Design review of a minibinder against a probable protocatechuate 3,4-dioxygenase alpha chain

The most distinctive residue of the site was a tyrosine at the very end of the target chain, that of a probable protocatechuate 3,4-dioxygenase alpha subunit. The site also included a loop arginine and a strand surface bearing tryptophans and a glutamate.

Target sequence: MSFQATPSQTVGPYYRIGLEPLYCTEIAPAQAQGTQVEVAGSVFDGLGAPVGDALLEIWQADAAGIYDHVADPRRGDHDPAFHGWGRVPTDVQGRFAFRTIKPGRVPGPKGPQAPHLVVLVFMRGLLRAAPTRLYFGDDDLDGDAILAQVPVERRATLIAQLRTPGRYQWDVRMQGESETVFFSY

Starting binder, 71 residues: SDSDENKEKVEKVAEYLAKKYDGIPAVMPEEDGDKYGLVFVPNEKYFYIFLVEIDDDGNVTIKKLLEKKVR

Predicted starting complex, target first:
């Protein structure tokens, strides 16, 4: 088979082309309510190689556990300084970092959820974003119904580890034996 | 099963929304995942979130929850 030169083979994820002005790694401004935290980590492919052209889209509730969208009935009490969205690229070594506040617990049908971030991972070769969640290792994670559906032995892939006060480590493994849990129906 | 049928419907909705809004879809289940699905459709200019509900009769409703301009 001859080589095919297509835009998708020579170009990273469509979110990376011309997106540098559109990144947002400071998700929480200084006036946002809540405990400021930093999350850092790396994205790896199925062979353990760093993914230097990955993009993470972050979505989270505010410090009171309220989302800034119309389906949250408490939206009127949402922190007006906080919008809960980030767009975080990896560097050439597959590393990423962002700062935010730790979200409050979002109500759910089976009780309050543990503090968490929604993370959408994009990389070359994916036709769809890979959705996952980030939980904080120093939080009480018992009672979160979404995490309870994850096999016990795989839950650690969703849990960011506190390394120093306010600083968490979280790696994303796109495939392989230690693959991060990604959600689907 | 109803779970497999609902998954197929949500996947079709995600494909429809991706084409309509020129983005790459992601589907995140809710806590009671067979009734609700969040469909994220980020693109270069916008971050979209849609709520997809499927009733007991299999009818699909789609509600735009967020349209955030990136710039």
């Amino acid at each position: 088979m001859s080589f095919q030169a297509t835009p998708s083979q020579t170009v990273g994820p469509y979110y990376r082309i011309g997106l540098e002005p559109l990144y947002c790694t400071e998700i929480a401004p200084a006036q946002a309510q809540g405990t400021q935290v930093e999350v850092a980590g790396s994205v790896f492919d199925g062979l353990g190689a760093p993914v230097g052209d990955a993009l993470l889209e972050i979505w989270q509730a505010d410090a009171a556990g309220i989302y800034d969208h119309v389906a949250d009935p408490r939206r009127g009490d949402h922190d007006p300084a906080f919008h809960g969205w980030g767009r975080v690229p990896t560097d050439v070594q597959g590393r990423f970092a962002f700062r935010t506040i730790k979200p409050g617990r979002v109500p759910g049908p089976k009780g309050p959820q543990a503090p968490h971030l929604v993370v959408l991972v994009f990389m070359r070769g994916l036709l769809r974003a890979a959705p996952t969640r980030l939980y904080f290792g120093d939080d009480d994670l018992d009672g979160d119904a979404i995490l309870a559906q994850v096999p016990v032995e795989r839950r650690a892939t969703l849990i960011a580890q506190l390394r120093t006060p306010g600083r968490y480590q979280w790696d994303v493994r796109m495939q392989g034996e230690s693959e991060t849990v990604f959600f689907s129906y | 099963s109803d779970s497999d049928e609902n998954k197929e419907k949500v996947e079709k909705v995600a494909e429809y929304l991706a084409k309509k809004y020129d983005g790459i879809p992601a589907v995140m289940p809710e806590e009671d995942g067979d009734k609700y699905g969040l469909v994220f459709v980020p693109n270069e200019k916008y971050f979209y979130i849609f709520l997809v509900e499927i009733d007991d009769d299999g009818n699909v409703t789609i509600k735009k929850l967020l349209e955030k301009k990136v710039r």

All structures and outcomes were computed rather than measured, with each effect judged by comparing predicted interfaces.

In the starting model, the binder's helix and first strand met target Tyr185 and Arg128, while its other strands covered target Glu57, Trp59, Trp85, Leu120 and Phe122. Each step modified the baseline, meaning the best design so far, and was compared with it.

Step 1, Ala26Tyr/Phe40Met, underperformed in silico. Both binder strand residues had rested against target Leu120, with Phe40 also reaching target Trp59 and Val118. The variant could not be placed reliably, so its contacts were unknown. Tyrosine may have crowded a space suited to alanine, though neither substitution was tested alone.

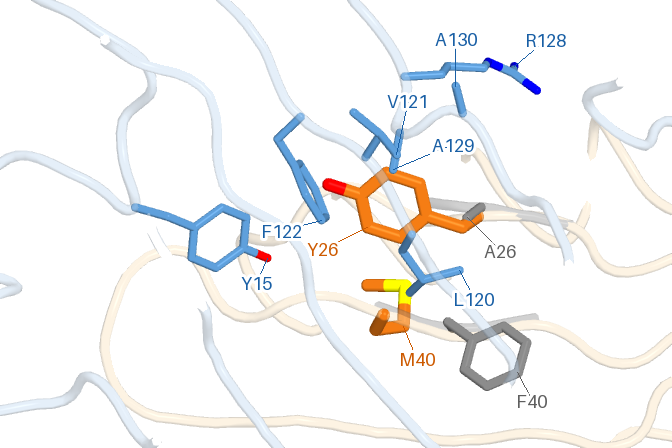
Ala26Tyr/Phe40Met is overlaid on the earlier pose near target Leu120, Phe122 and Ala129, with old side chains gray, new ones orange and target residues blue. These views use one predicted model apiece and draw its polar contacts as dashes; the description keeps to bonds found in a majority of the models.

Step 2, Pro29Met/Phe47Leu, came out behind in the prediction. The first-strand proline had touched target Tyr185, and the third-strand phenylalanine had lain against target Glu57, Trp59 and Trp85. No trustworthy arrangement emerged to show what replaced those contacts.

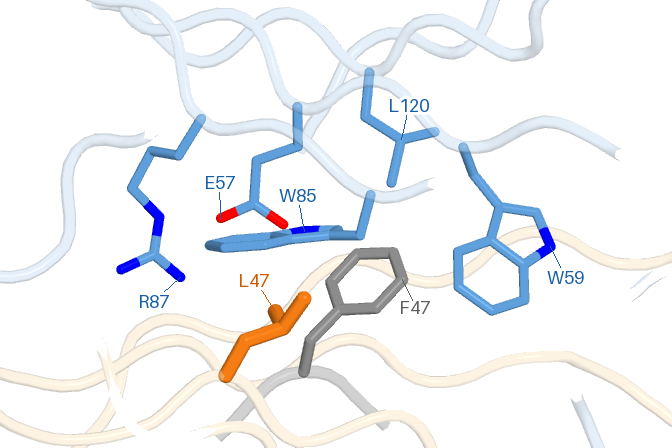
Phe47Leu is shown with target Glu57, Trp59 and Trp85.

With Gly23Ala in step 3, computed binding went down. This loop glycine had no consistent target contact, and the variant's placement was uncertain. Contacts did not explain the loss, although the loop may need a backbone shape that glycine adopts more easily.

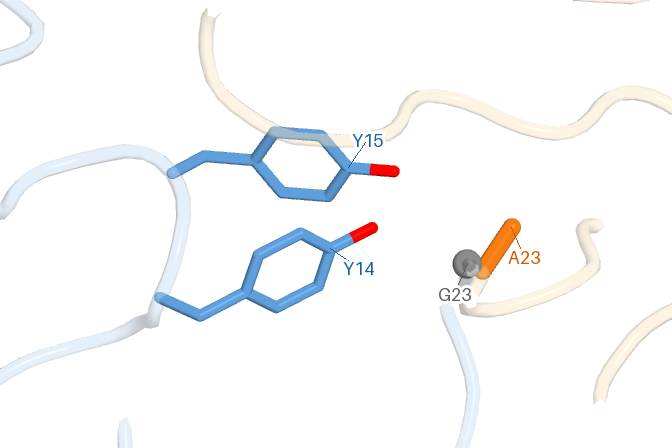
Gly23Ala is overlaid on the earlier pose beside target Tyr14 and Tyr15.

Step 4, Asp32Glu/Phe47Tyr, was predicted to bind more weakly. The loop aspartate had leaned on target Pro109, and tyrosine added a hydroxyl to the ring that had faced the target tryptophans. Burying that group could be costly, but with paired substitutions and no dependable model, the cause stayed open.

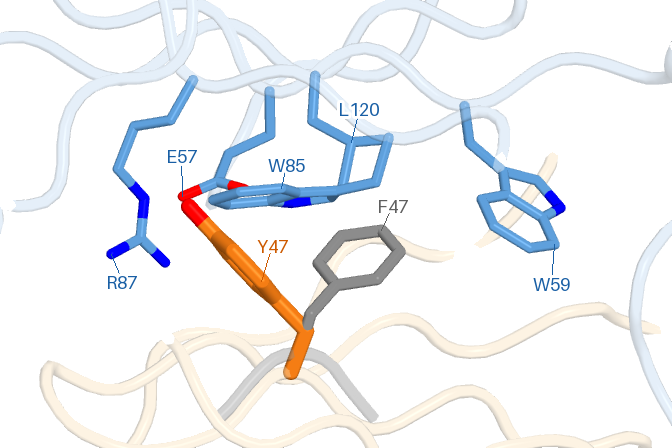
Phe47Tyr is overlaid on the earlier pose near target Glu57, Trp59 and Trp85.

Step 5, Pro42Ser, outperformed the baseline in silico by a wide margin. In the binder's second strand, proline had simply pressed against target Glu57 and Phe122. Serine kept the phenylalanine contact and hydrogen-bonded to the glutamate, plausibly supplying a polar partner that proline could not. Elsewhere, binder Pro25 gained contact with target Arg128 and binder Pro29 with target Ser184, while binder Gly33 formed a backbone hydrogen bond to target Tyr185. This design became the baseline.

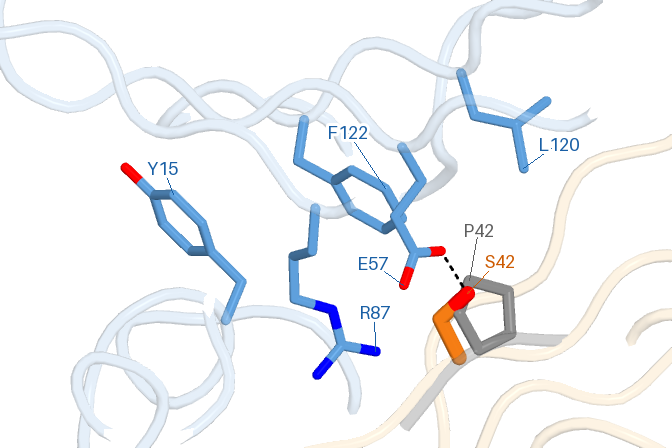
Pro42Ser is shown with target Glu57, Arg87 and Phe122.

Step 6, Glu15Asp/Gly37Phe, came out ahead in the prediction. The shorter acid on the helix retained the salt bridge to target Arg128. In the second strand, phenylalanine settled against target Tyr185, which glycine had only grazed. Binder Glu11 exchanged its salt bridge to that arginine for packing, while binder Ile24 and Pro29 lost contact with target Tyr14 and Phe183, respectively. The added aromatic packing was a plausible benefit, but neither substitution was isolated. Both were carried forward.

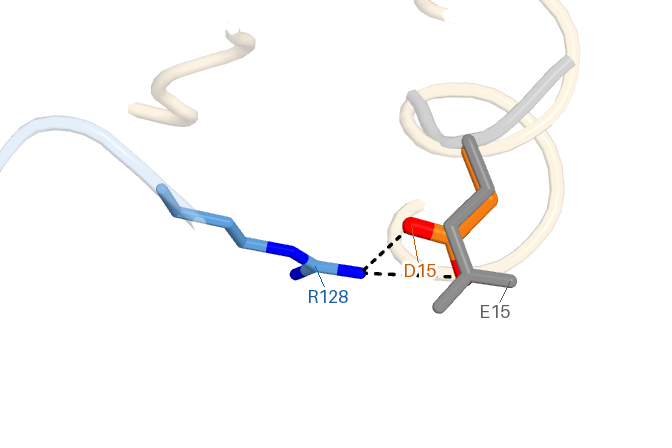
Glu15Asp is shown beside target Arg128.

Step 7, Glu8Lys, left computed binding about level. Neither side chain at this helix position engaged the target consistently, which probably explained why reversing the charge mattered little. The baseline was retained.

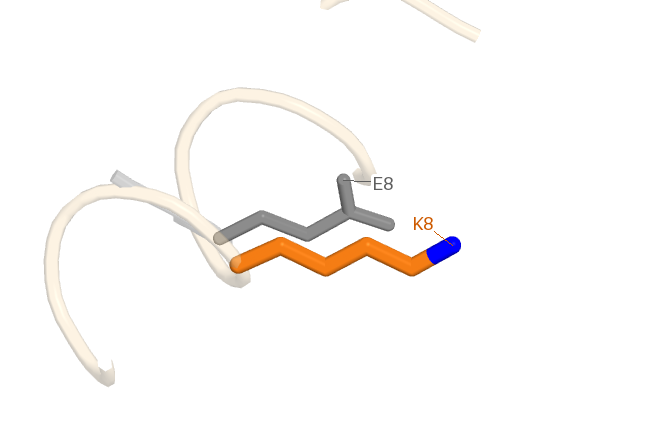
Glu8Lys is shown with no target residue close enough to draw.

Step 8, Ile49Val, underperformed in silico. The smaller third-strand residue still touched target Trp59, but packing was lost between binder Glu31 and target Lys110, and between binder Leu65 and target Val70. Trimming the side chain may have subtly altered how the sheet sat.

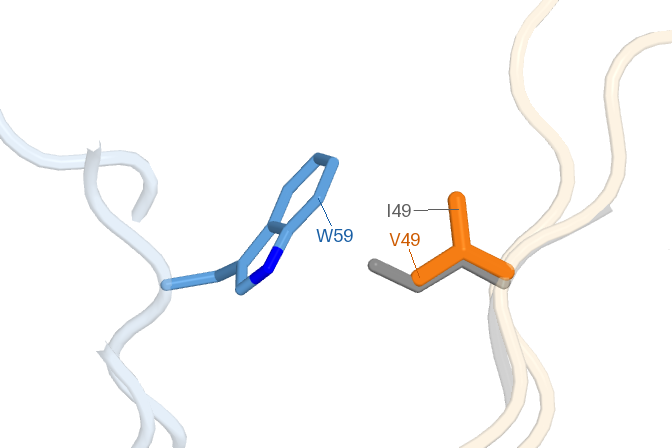
Ile49Val is shown beside target Trp59.

Step 9, Tyr16Glu, made little difference to the prediction and was not kept. This helix position lacked a regular target partner before and after. Binder Phe40 picked up target Val118, while binder Glu11 lost a backbone hydrogen bond to target Arg128 and binder Glu44 left target Leu22.

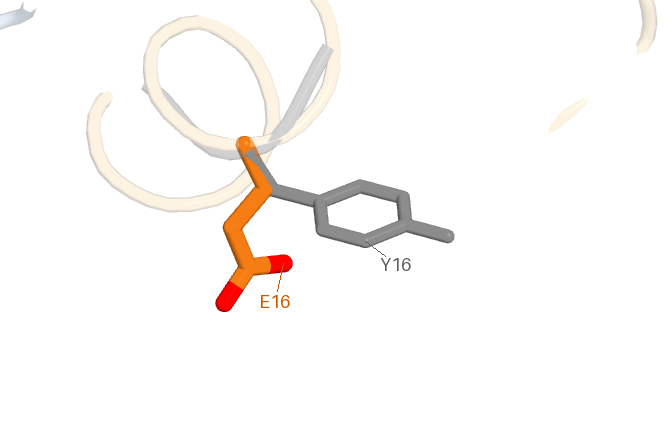
Tyr16Glu is shown with no target residue within drawing range.

After Lys7Phe/Tyr46Lys in step 10, computed binding went down. The new helix phenylalanine touched target Tyr185 as lysine had, but binder Val10, Val27 and Pro29 all lost their packing on that tyrosine. Binder position 46, in the third strand, remained at the fringe of target Arg87. The bulky ring may have disrupted the cluster around the terminal tyrosine, although the pairing prevented a firm attribution.

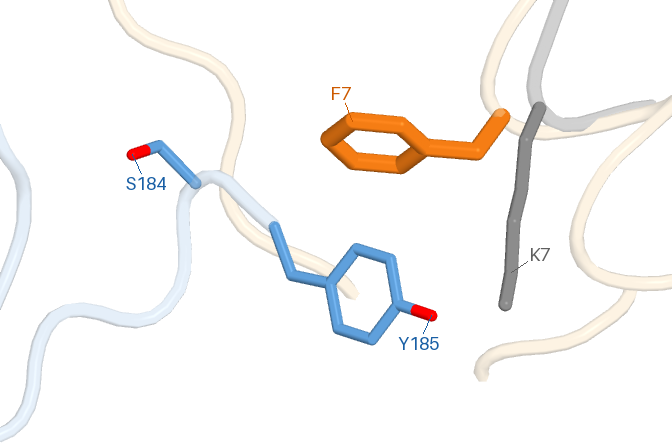
Lys7Phe is shown with target Ser184 and Tyr185.

Step 11, Phe47Leu alone, was predicted to bind far more weakly. Without the ring that had spanned target Glu57, Trp59 and Trp85, the binder had no reliable placement. Together with steps 2 and 4, this suggested a preference for a flat, nonpolar ring, though tyrosine had been tried only in combination.

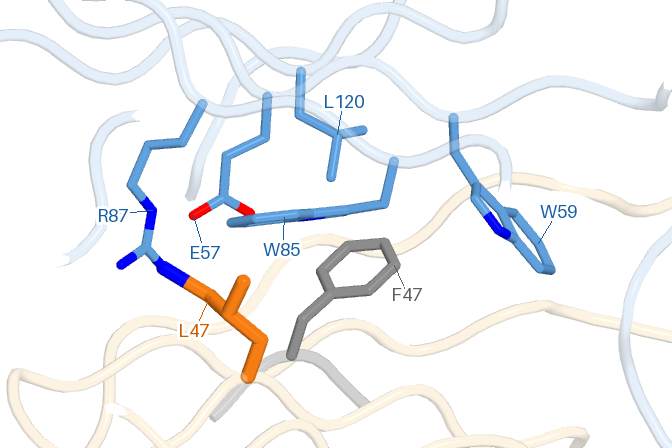
Phe47Leu is shown among target Glu57, Trp59, Trp85 and Leu120.

Step 12, Arg71His, roughly matched the baseline in silico and was not adopted. At the binder's end, arginine had only brushed target Pro21 and Leu22. Histidine made fuller contact with that leucine, while binder Glu31 lost its packing on target Lys110.

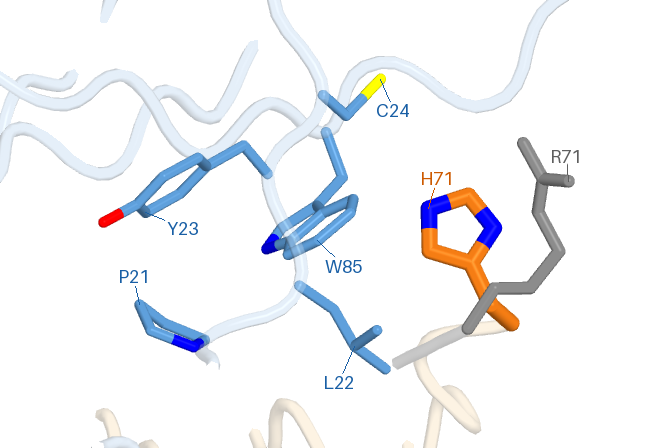
Arg71His is shown near target Pro21, Leu22 and Trp85.

With Tyr46His in step 13, computed binding was essentially unchanged, and the baseline stood. Either ring merely skimmed target Arg87, consistent with a peripheral role for this strand position.

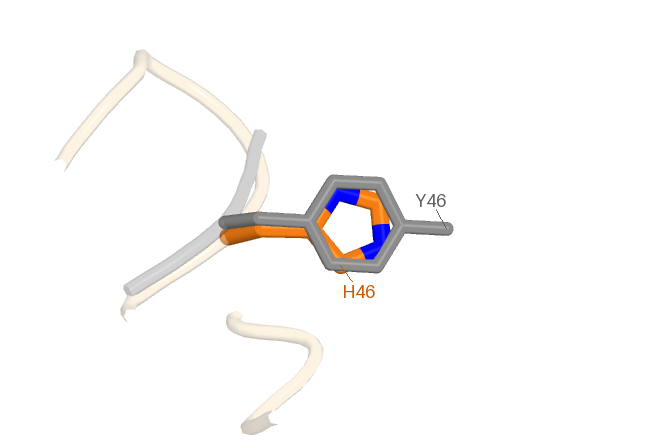
Tyr46His is shown with no target residue near enough to include.

Step 14, Gly33Pro/Ile49Val, came out about even in the prediction. The loop proline lightly touched target Gln149, where glycine had no lasting contact, and valine scarcely reached target Trp59. The packing losses of step 8 recurred, but binder Glu11 regained its salt bridge to target Arg128. Proline may therefore have offset the cost of valine. Neither was carried forward.

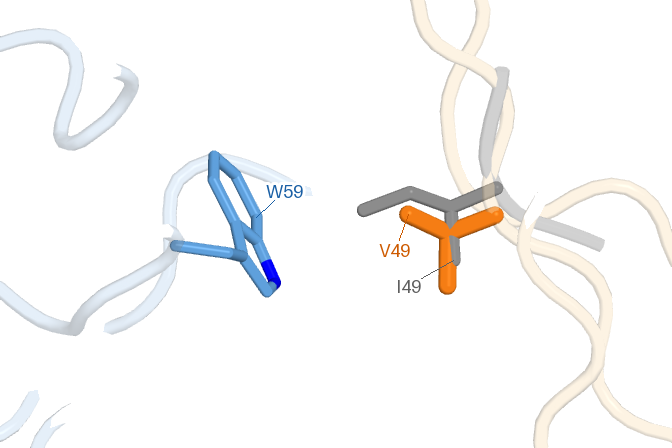
Ile49Val is shown with target Trp59.

Step 15, Glu11Asp/Pro29Ala, performed much like the baseline in silico. On the helix, aspartate kept the backbone hydrogen bond to target Arg128 and replaced packing there with a salt bridge. It also touched and hydrogen-bonded to target Tyr185, which alanine contacted as proline had. The added polar contacts brought no net predicted gain, and the pair was not kept.

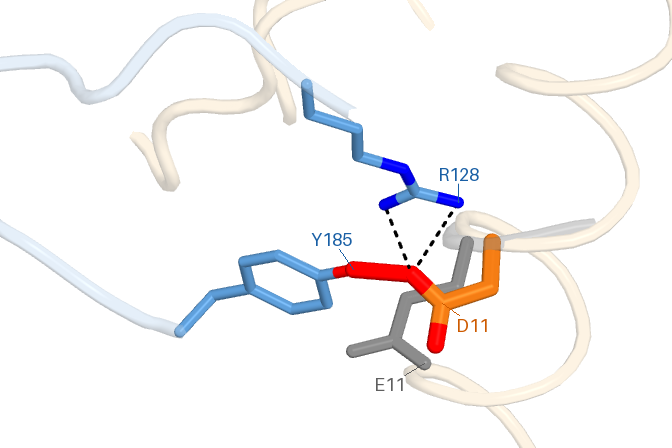
Glu11Asp is shown with target Arg128 and Tyr185.

Step 16, Val27Leu/Glu31Pro, came out far behind in the prediction. In the first strand, leucine gave up valine's contact with target Tyr185 and only glanced off target Arg128, Pro131 and Phe183. The loop glutamate had lain across target Pro109, Lys110, Ala145 and Ile146, of which proline retained just Ile146. Binder Glu11 also lost its backbone hydrogen bond to target Arg128. Either substitution could have done the damage, and new contacts with target Tyr14 and Arg133 apparently did not compensate.

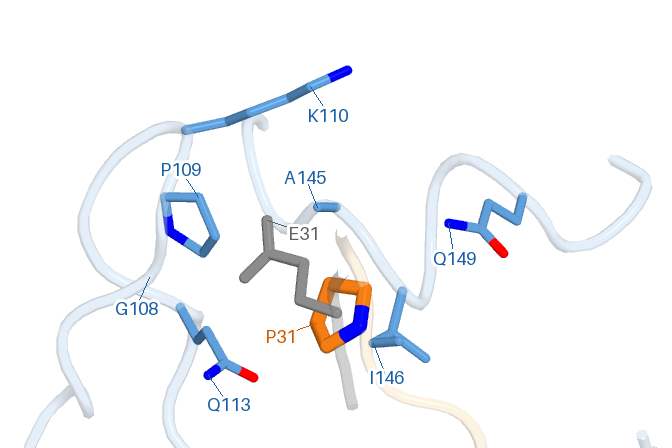
Glu31Pro is shown near target Pro109, Lys110, Ala145 and Ile146.

With Glu44Asp/Val70Phe in step 17, computed binding went down sharply. Both original binder loop residues had rested on target Leu22. Aspartate made only marginal contact with target Leu19, Leu22 and Arg87, while phenylalanine kept target Trp85 but lost Leu22. Binder Leu66 also parted from target Trp59. The lost packing may have outweighed gains that included a hydrogen bond from binder Ser42 to target Arg87, though the two substitutions were not separated.

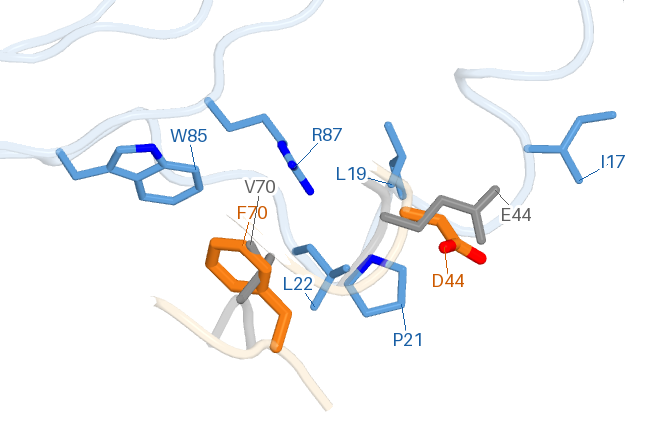
Glu44Asp/Val70Phe is shown with target Leu19, Leu22, Trp85 and Arg87.

The best design was that of step 6, carrying Glu15Asp/Gly37Phe/Pro42Ser. Its interface was modelled with confidence, and it was predicted to bind far more tightly than the start.

Final binder: SDSDENKEKVEKVADYLAKKYDGIPAVMPEEDGDKYFLVFVSNEKYFYIFLVEIDDDGNVTIKKLLEKKVR

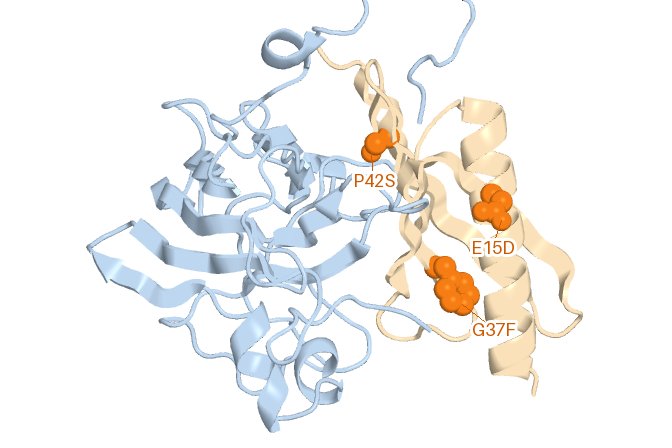
The final complex is shown with the target pale blue, the binder pale orange and side chains that differ from the start as orange spheres.

On this target, the predictions most clearly favored two binder residues: a small hydrogen-bond donor at position 42, facing target Glu57, and phenylalanine at position 47, against target Trp59 and Trp85. Nearby, binder Ile49 was preferred to valine when changed alone. The favored design surrounded target Tyr185 with binder Lys7, Val10, Val27, Pro29 and an aromatic ring at position 37, and offered target Arg128 an acid at binder position 15. Backbone hydrogen bonds joined binder Pro25 to target Ala129 and binder Leu65 to target Val70.

The predictions disfavored leucine at binder position 47 and alanine in place of binder Gly23. On the weaker evidence of paired substitutions, they also argued against extra bulk at binder positions 7, 26, 27 and 70, proline at 31 and a shorter acid at 44. The substitutions tried alone at binder positions 8, 16, 46 and 71 were tolerated but offered no predicted advantage.